# A nanobody against nucleoid-associated protein Desti_5033

This site on the bacterial nucleoid-associated protein Desti_5033 mixes exposed hydrophobic side chains with many carboxylates and a bare glycine loop. A binder has to cover the greasy surface without stranding charges or backbone groups that water would otherwise satisfy. All structures and binding effects here are computed, not measured, and may be mistaken.

Target: MFGMKDLIQQAQGLQAKLKDIQDDLAQKTVTGSAGGDMVIVEVSGSQEIISIKIEKELIDPNEMEFLQDLIVAATNDALKKSRDLLAEEMAKATGGLKIPGLF

Starting nanobody: QVQLQESGGGLVQAGGSLRLSCAASGTIVSISLGGWYRQAPGKEREFVATILPRDTTKYADSVKGRFTISRDNAKNTVYLQMNSLKPEDTAVYYCAVWERPRLVGPYWGQGTQVTVSS

Folding the sequences together gives this model.
């Protein structure tokens, strides 16, 4: 009983902090790009895609796969930056403790 | 494993011309996207020109009508023909190539100096 109650309270406190961090991150954005900024993707800190900007010169019916590959690359770049942002904020909140499976 | 070598820079009088080359070597398969960038002392690196599949091109406004980007896929080489050079074109010119769009970031060369005297 003694010590077990303290451990449960610490876990509950951590869960509340993580929820607050995720809520705050949903209001932040990061960008990813591919092809020298020919495609730019904006995502939220909660990994929601907000916008995709495509330079006009990429619009070519004969190069659809090239355009698709650039969009995939820019999107994955943005999503990685969003995950990195979350990991950075989690590390601050946990004092540097990394929690497998939480991210 | 892929190396880029820029060449063709040098000192030239205003109004003159230079042709830059960027040769890709190593285990490169093909160039899908090529670009040129430049950096003057104390300034940020800036976009100059890019060449897309099927040779669609894009230029910075400051070089339109004076510079022409091209490529030779058989040689894995990207070129920049620079005409009507001005002192403000003085910079280190960097080549960038992308092998596949899913690779984040380009391969970069070490740069070649272009100096335009007035």
């Amino acid at each position: 009983m003694f010590g077990m109650k303290d451990l449960i309270q610490q876990a509950q406190g951590l869960q509340a902090k993580l929820k607050d961090i995720q809520d705050d991150l949903a209001q932040k954005t990061v960008t990813g790009s591919a092809g020298g900024d020919m495609v730019i993707v904006e995502v939220s800190g909660s990994q929601e895609i907000i916008s995709i900007k495509i330079e006009k010169e990429l619009i070519d019916p004969n190069e659809m796969e090239f355009l698709q590959d650039l969009i995939v690359a820019a999107t994955n770049d943005a999503l990685k930056k969003s995950r990195d942002l979350l990991a950075e904020e989690m590390a601050k909140a946990t004092g540097g403790l990394k929690i497998p499976g939480l991210f | 494993q892929v190396q880029l070598q820029e060449s063709g820079g040098g000192l030239v009088q205003a109004g003159g011309s230079l042709r830059l080359s960027c040769a890709a070597s190593g285990t490169i398969v093909s160039i899908s996207l090529g670009g040129w960038y430049r950096q003057a002392p104390g300034k940020e690196r800036e976009f100059v020109a890019t060449i897309l599949p099927r040779d669609t091109t894009k230029y910075a406004d400051s070089v339109k009508g004076r510079f022409t980007i091209s490529r030779d896929n058989a040689k894995n080489t990207v070129y920049l023909q620079m005409n009507s050079l001005k002192p403000e074109d003085t910079a280190v010119y960097y080549c960038a190539v992308w092998e596949r769009p899913r690779l984040v970031g380009p391969y970069w060369g070490q740069g070649t100096q272009v100096t335009v005297s007035s």

Numbering runs sequentially along each chain, not by an antibody scheme. Substitutions are always in the nanobody, and each variant is built on and compared with the incumbent, the best design so far.

## CDR2 and the acidic edge

The first variant combines L52I and P53I. Leu52 rests on target Met38, Glu57, Leu58 and Phe66, and Pro53 on target Glu63 and Phe66. The pair's predicted affinity trails that of the incumbent. No reliable pose emerges; adjacent β-branched residues may distort the loop.

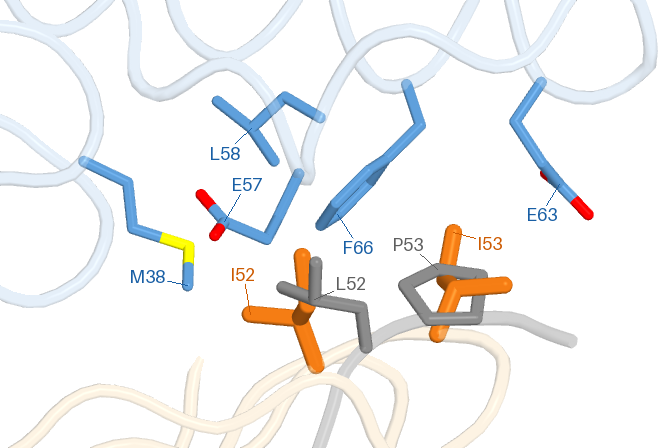
L52I and P53I beside target Met38, Leu58 and Phe66, with old side chains gray, new ones orange and target residues blue. Here and below, any dashes link polar atoms that lie close in one sampled model; the description keeps to bonds found in a majority of the models.

Next come R54H, K58T and V104L. Arg54 and Lys58 form salt bridges with target Asp60 and Glu55 respectively, while Val104 has no steady partner. Predicted affinity is sharply down. The model cannot place this variant with confidence, and losing both positive charges against an acidic surface is a plausible cause.

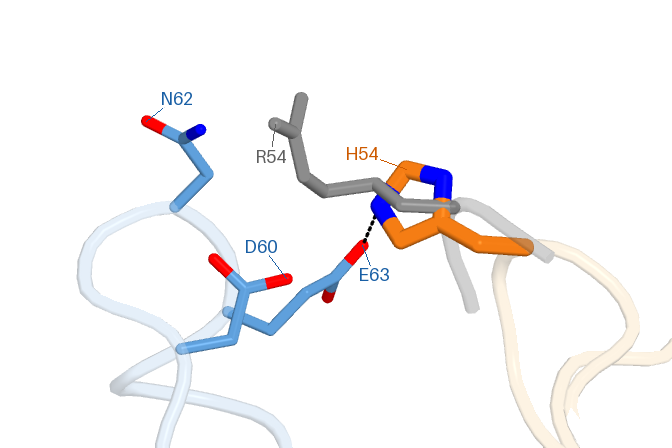
R54H beside target Asp60, Asn62 and Glu63.

## CDR3 and the helix face

P101S and V104T replace a proline that grazes target Asp69 and the unengaged valine. The pair is predicted to enhance affinity and is carried forward. Ser101 has no lasting contact, but Thr104 settles on target Ala73 and Asp77. Binder Arg100 gains a salt bridge to target Asp69, and binder Leu103 packs on that aspartate and forms a backbone-to-backbone hydrogen bond with target Gly35. CDR3 appears to reseat, though neither substitution can be credited alone.

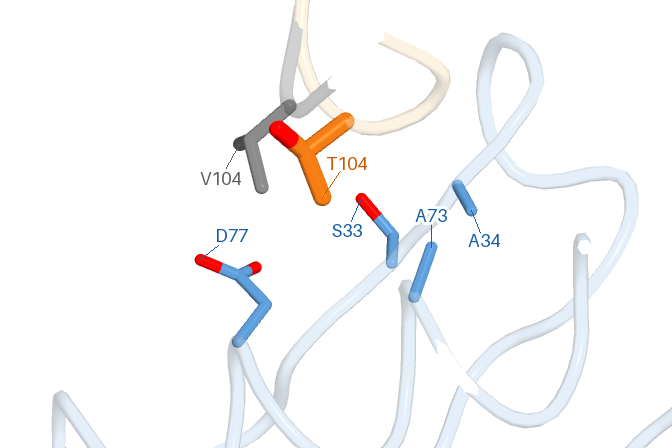
V104T beside target Ser33, Ala34, Ala73 and Asp77.

## Around Phe66

S32A alters a CDR1 serine that now only brushes target Phe66. The computed affinity it confers exceeds the incumbent's, so it is kept. Alanine touches the ring just as lightly, leaving the gain unexplained by contacts.

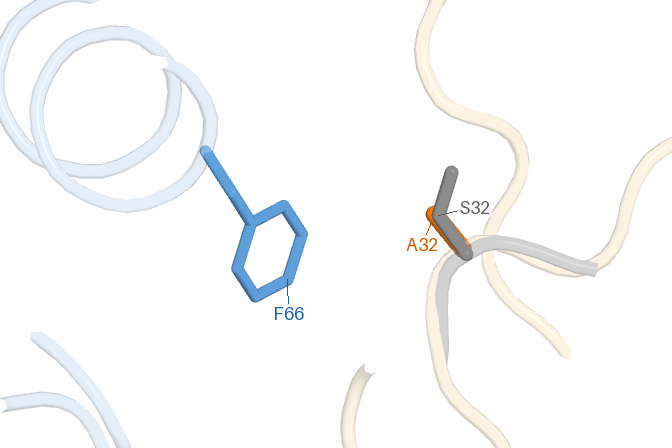
S32A beside target Phe66.

L52F enlarges the leucine, which at this stage lies on target Met38, Glu57 and Leu58. Predicted affinity goes down. Phe52 reaches target Glu63 and Phe66 but leaves Glu57, and binder Arg54 loses its salt bridge. The ring probably displaces the surrounding loop.

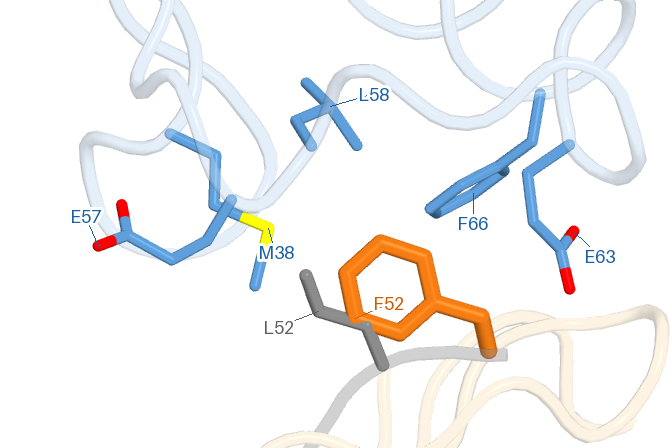
L52F among target Met38, Glu57, Leu58, Glu63 and Phe66.

P53A, W98Y and R100I arrive together. Pro53 touches target Glu63 and Phe66, Trp98 covers target Gly35 and Gly36, and Arg100 lies on target Phe66 while pairing with Asp69. The set is predicted to reduce affinity severely. With no dependable pose, the loss cannot be divided among them.

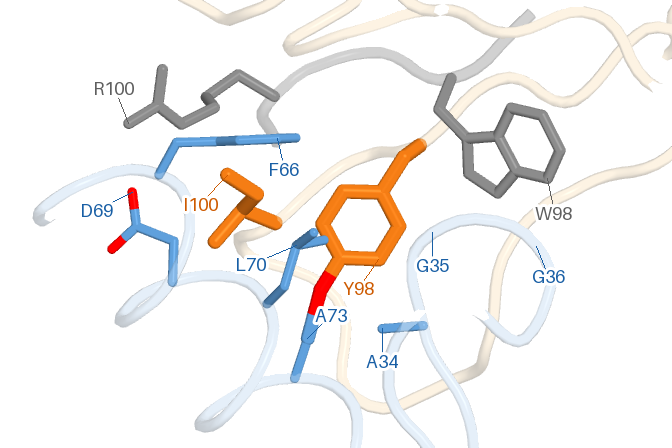
W98Y and R100I near target Gly35, Gly36, Phe66 and Asp69.

R100Y changes only that arginine, with its contacts to target Phe66 and Asp69. The modelled affinity falls short of the incumbent's. Tyrosine keeps the Phe66 packing but cannot form the salt bridge, and binder Arg54 loses its own as well. Position 100 seems to need charge as well as bulk.

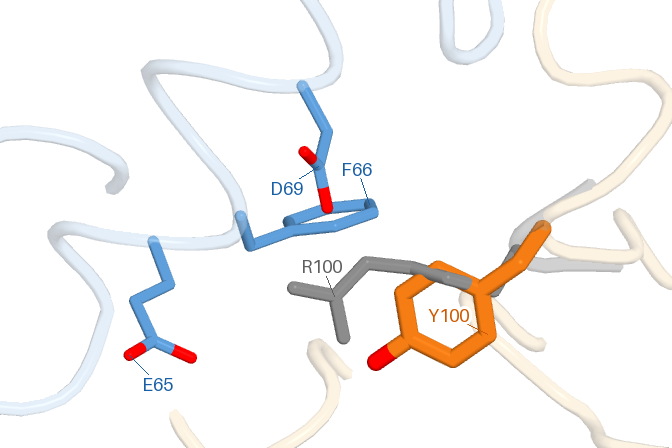
R100Y beside target Glu65, Phe66 and Asp69.

Another variant carries A32S, P53F and R54A. Ala32 skims target Phe66, Pro53 meets target Glu63 and Phe66, and Arg54 pairs with target Asp60. Computed affinity drops. Ser32 hydrogen-bonds to target Glu63 and Phe53 extends to target Leu58 and Asp60, while Ala54 scarcely reaches the target. The pose shifts, pulling binder Trp98 off target Gly36 and binder Arg100 off target Phe66, so the new contacts apparently come at the expense of existing ones.

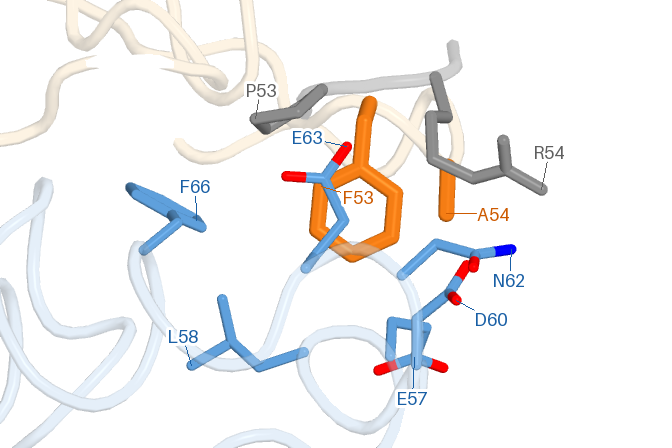
P53F and R54A near target Leu58, Asp60, Glu63 and Phe66.

L33F, T50I and L103Y each add bulk. Leu33 packs on target Gly35 and Phe66, Thr50 grazes target Met38, and Leu103 bonds to the target Gly35 backbone while lying on Asp69 and Leu70. The trio is predicted to be affinity-reducing. Phe33 trades target Gly35 for Met38, Ile50 stays peripheral, and Tyr103 hydrogen-bonds to target Asp69 but loses the backbone bond. The nanobody moves, perhaps because the rings do not fit the earlier seating.

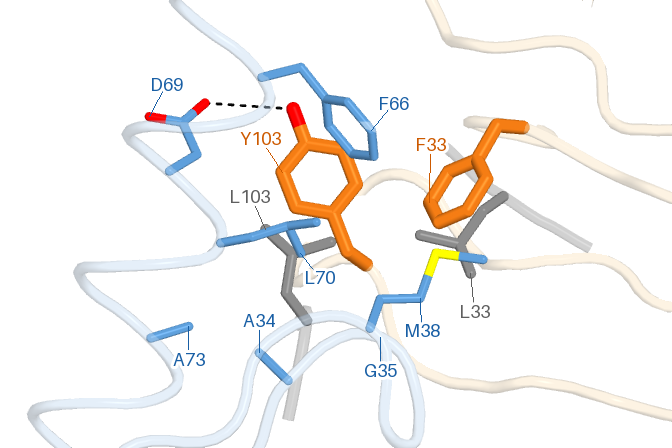
L103Y and L33F near target Gly35, Met38, Phe66, Asp69 and Leu70.

## The loop from Asp60 to Glu63

R54S shortens the arginine that pairs with target Asp60 and packs on Asn62 and Glu63. Its predicted affinity is below the incumbent's. Serine retains only the Glu63 contact, which suggests that in this background too little makes up for the lost salt bridge.

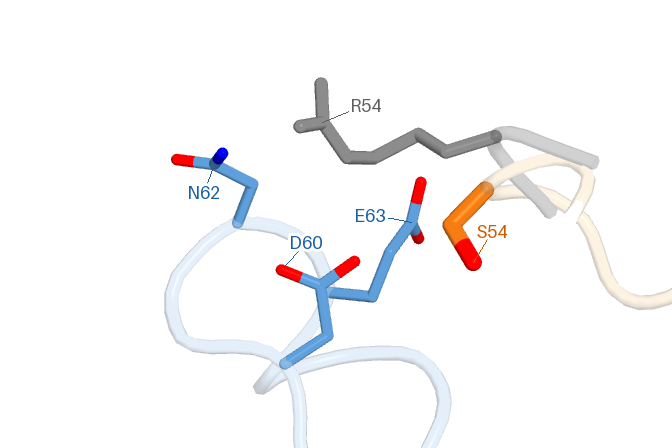
R54S beside target Asp60, Asn62 and Glu63.

R54T and L103Y replace the same arginine and the leucine bonded to target Gly35. Predicted affinity falls steeply. No trustworthy pose results, possibly because CDR2 and CDR3 each lose an anchor.

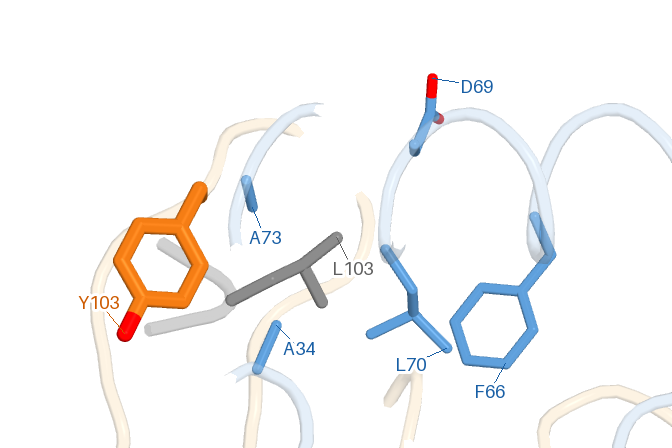
L103Y near target Phe66, Asp69, Leu70 and Ala73, with the variant laid onto the earlier design's pose.

L33Q and R54A change the leucine on target Gly35 and Phe66 and, again, the arginine paired with target Asp60. The combination is predicted to enhance affinity and becomes the incumbent. Gln33 keeps the packing and adds a hydrogen bond to the target Gly35 backbone. Ala54 lies on target Asn62 and Glu63, bonding to the latter through its own backbone, while binder Thr56 hydrogen-bonds to target Asp60. The salt bridge is therefore dispensable in this setting, probably because these hydrogen bonds compensate, although the two substitutions are not separated.

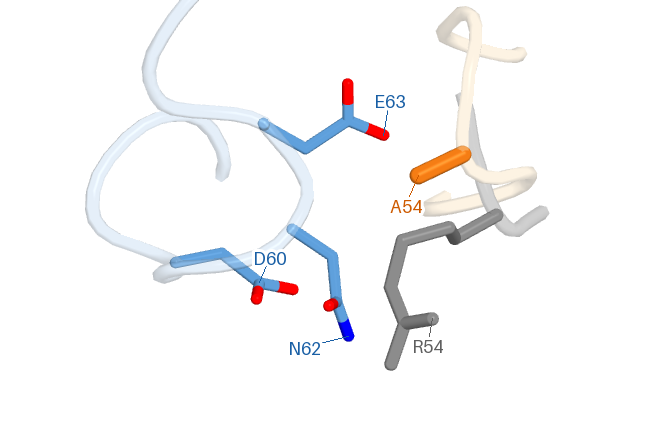
R54A beside target Asp60, Asn62 and Glu63.

D55Y, E99L and G105E follow. Binder Asp55 barely reaches target Glu63, and Glu99 and Gly105 have no steady partners. The modelled affinity surpasses the incumbent's, and all three are retained. Tyr55 forms a backbone hydrogen bond to target Glu63 and binder Leu103 extends onto target Ala73, while Leu99 and Glu105 stay unengaged. Less charge repulsion near Glu63 could help, but these contacts do not identify which substitution matters.

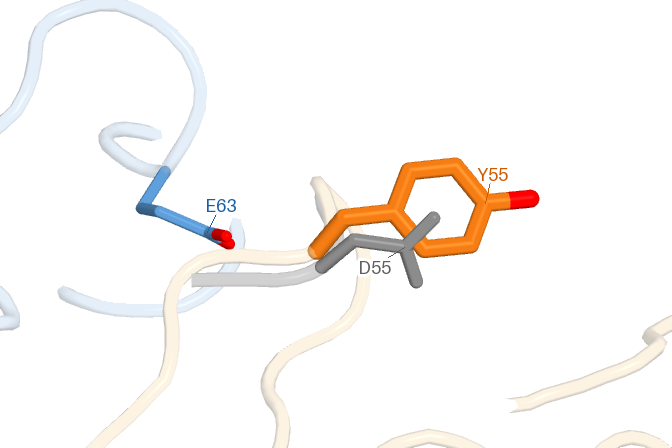
D55Y beside target Glu63.

## The glycine loop and the hydrophobic patch

Q33H, T50M and W98Y alter the glutamine bonded to target Gly35, the threonine at the edge of target Met38, and the tryptophan over target Gly35 and Gly36. Computed affinity is far down. His33 preserves the hydrogen bond, Tyr98 adds one to the target Gly36 backbone, and Met50 remains marginal. However, binder Leu52 comes away from target Leu58 and Phe66, and that lost hydrophobic packing may outweigh the polar gain.

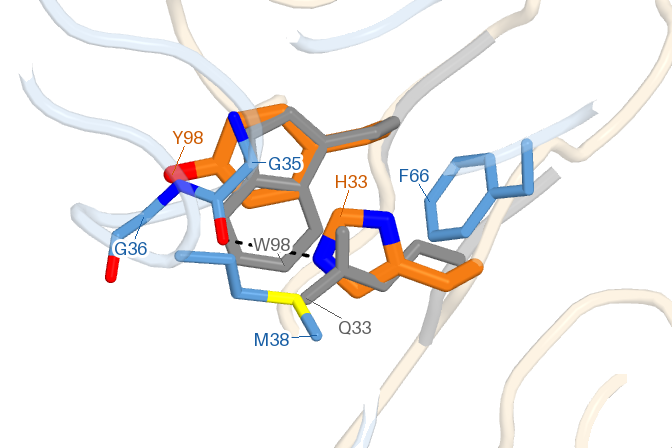
Q33H and W98Y near target Gly35, Gly36, Met38 and Phe66.

L52F is next paired with W98L. Leu52 now spans target Met38, Leu58, Glu63 and Phe66, and Trp98 covers both glycines. The pair is predicted to weaken binding. Phe52 loses target Met38, Leu98 gives up target Gly36 for Phe66, and binder Gln33 detaches from target Gly35. Leucine is probably a poorer cover for flat backbone than an indole, though L52F also carried a predicted cost alone.

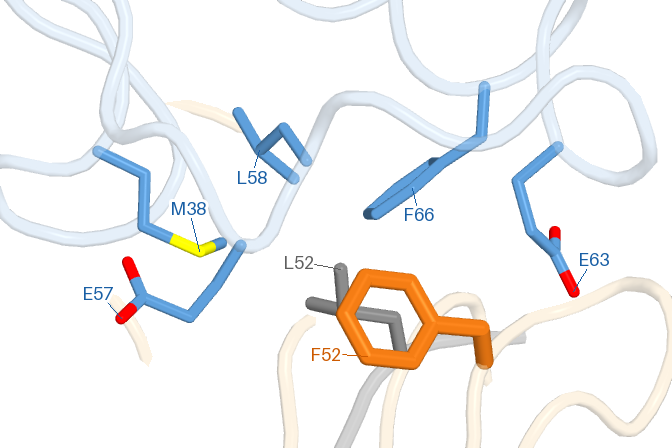
L52F among target Met38, Leu58, Glu63 and Phe66.

A54S, Y55D and T104V replace the two residues whose backbones bond to target Glu63 and the threonine on target Ala73 and Asp77. Predicted affinity roughly equals that of the incumbent, which stays. Ser54 adds a hydrogen bond to the target Asn62 backbone, Asp55 loses its bond, and Val104 packs as threonine did. The effects may cancel, but neither the Tyr55 ring nor the Thr104 hydroxyl looks essential.

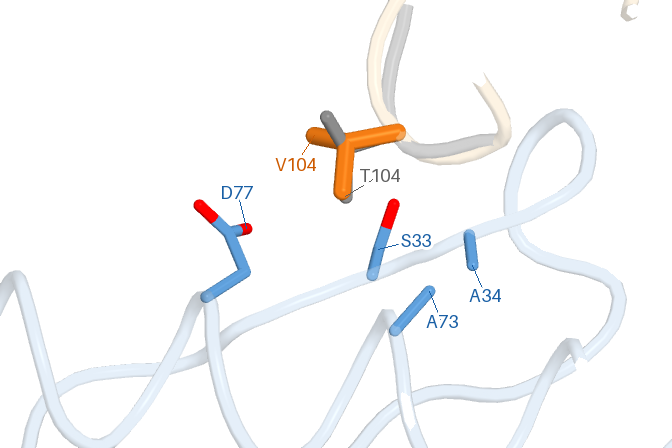
T104V beside target Ser33, Ala34, Ala73 and Asp77.

L52V, T56R and L103P change the leucine on the hydrophobic patch, a threonine hydrogen-bonded to target Asp60 and Glu63, and a leucine spanning target Phe66, Asp69, Leu70 and Ala73. Predicted affinity plunges. Val52 loses target Met38 and Glu63, and Arg56 forms a salt bridge with target Asp60 but abandons Glu63. Pro103 keeps the backbone bond to target Gly35 yet leaves Phe66 and Asp69. The new ion pair seems a poor exchange for so much packing and hydrogen bonding.

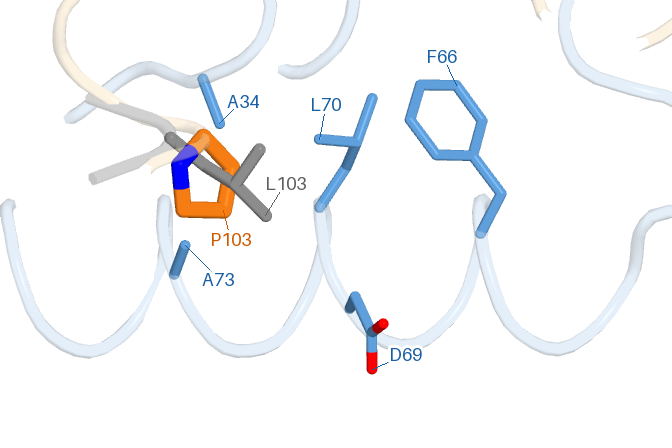
L103P near target Ala34, Phe66, Asp69, Leu70 and Ala73.

## The whole interface

The best design carries S32A, L33Q, R54A, D55Y, E99L, P101S, V104T and G105E. It is predicted to bind far better than the starting nanobody, with a confidently modelled interface.

Final nanobody: QVQLQESGGGLVQAGGSLRLSCAASGTIVSIAQGGWYRQAPGKEREFVATILPAYTTKYADSVKGRFTISRDNAKNTVYLQMNSLKPEDTAVYYCAVWLRSRLTEPYWGQGTQVTVSS

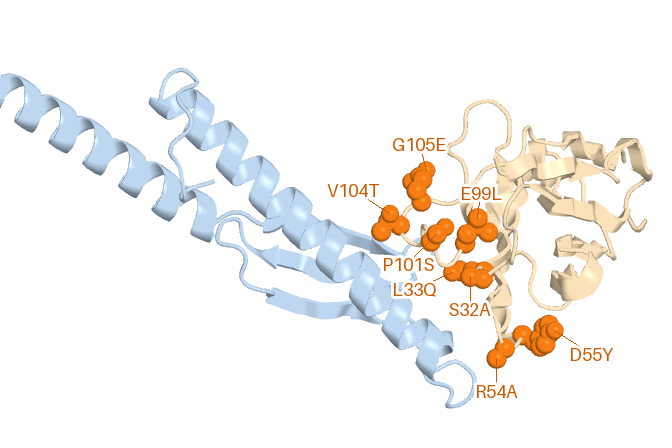
The final complex, with the target pale blue, the nanobody pale orange and side chains that differ from the start as orange spheres.

The predictions favor leucine at binder position 52, over target Met38, Leu58 and Phe66, and at 103, along the helix and bonded to the Gly35 backbone. Binder Pro53 adds packing on target Phe66. The target's glycine loop appears to suit a broad, flat Trp98 beside a hydrogen-bonding Gln33. Alanine is preferred to serine at binder position 32, and threonine or valine can cover target Ala73 and Asp77 from position 104.

Positive charge is favored in particular places: binder Arg100 against target Asp69 and, with less direct evidence, binder Lys58 against target Glu55. At target Asp60 and Glu63, hydrogen bonds from binder Thr56 and the CDR2 backbone can serve instead, with a small residue at 54 accepted alongside Gln33.

The predictions argue against an aromatic at binder position 52, an uncharged residue at 100, and removing Arg54 without compensation. Rings at 33, 53 or 103, β-branching at 52 and smaller side chains at 98 also look unpromising, though they appear only in combinations.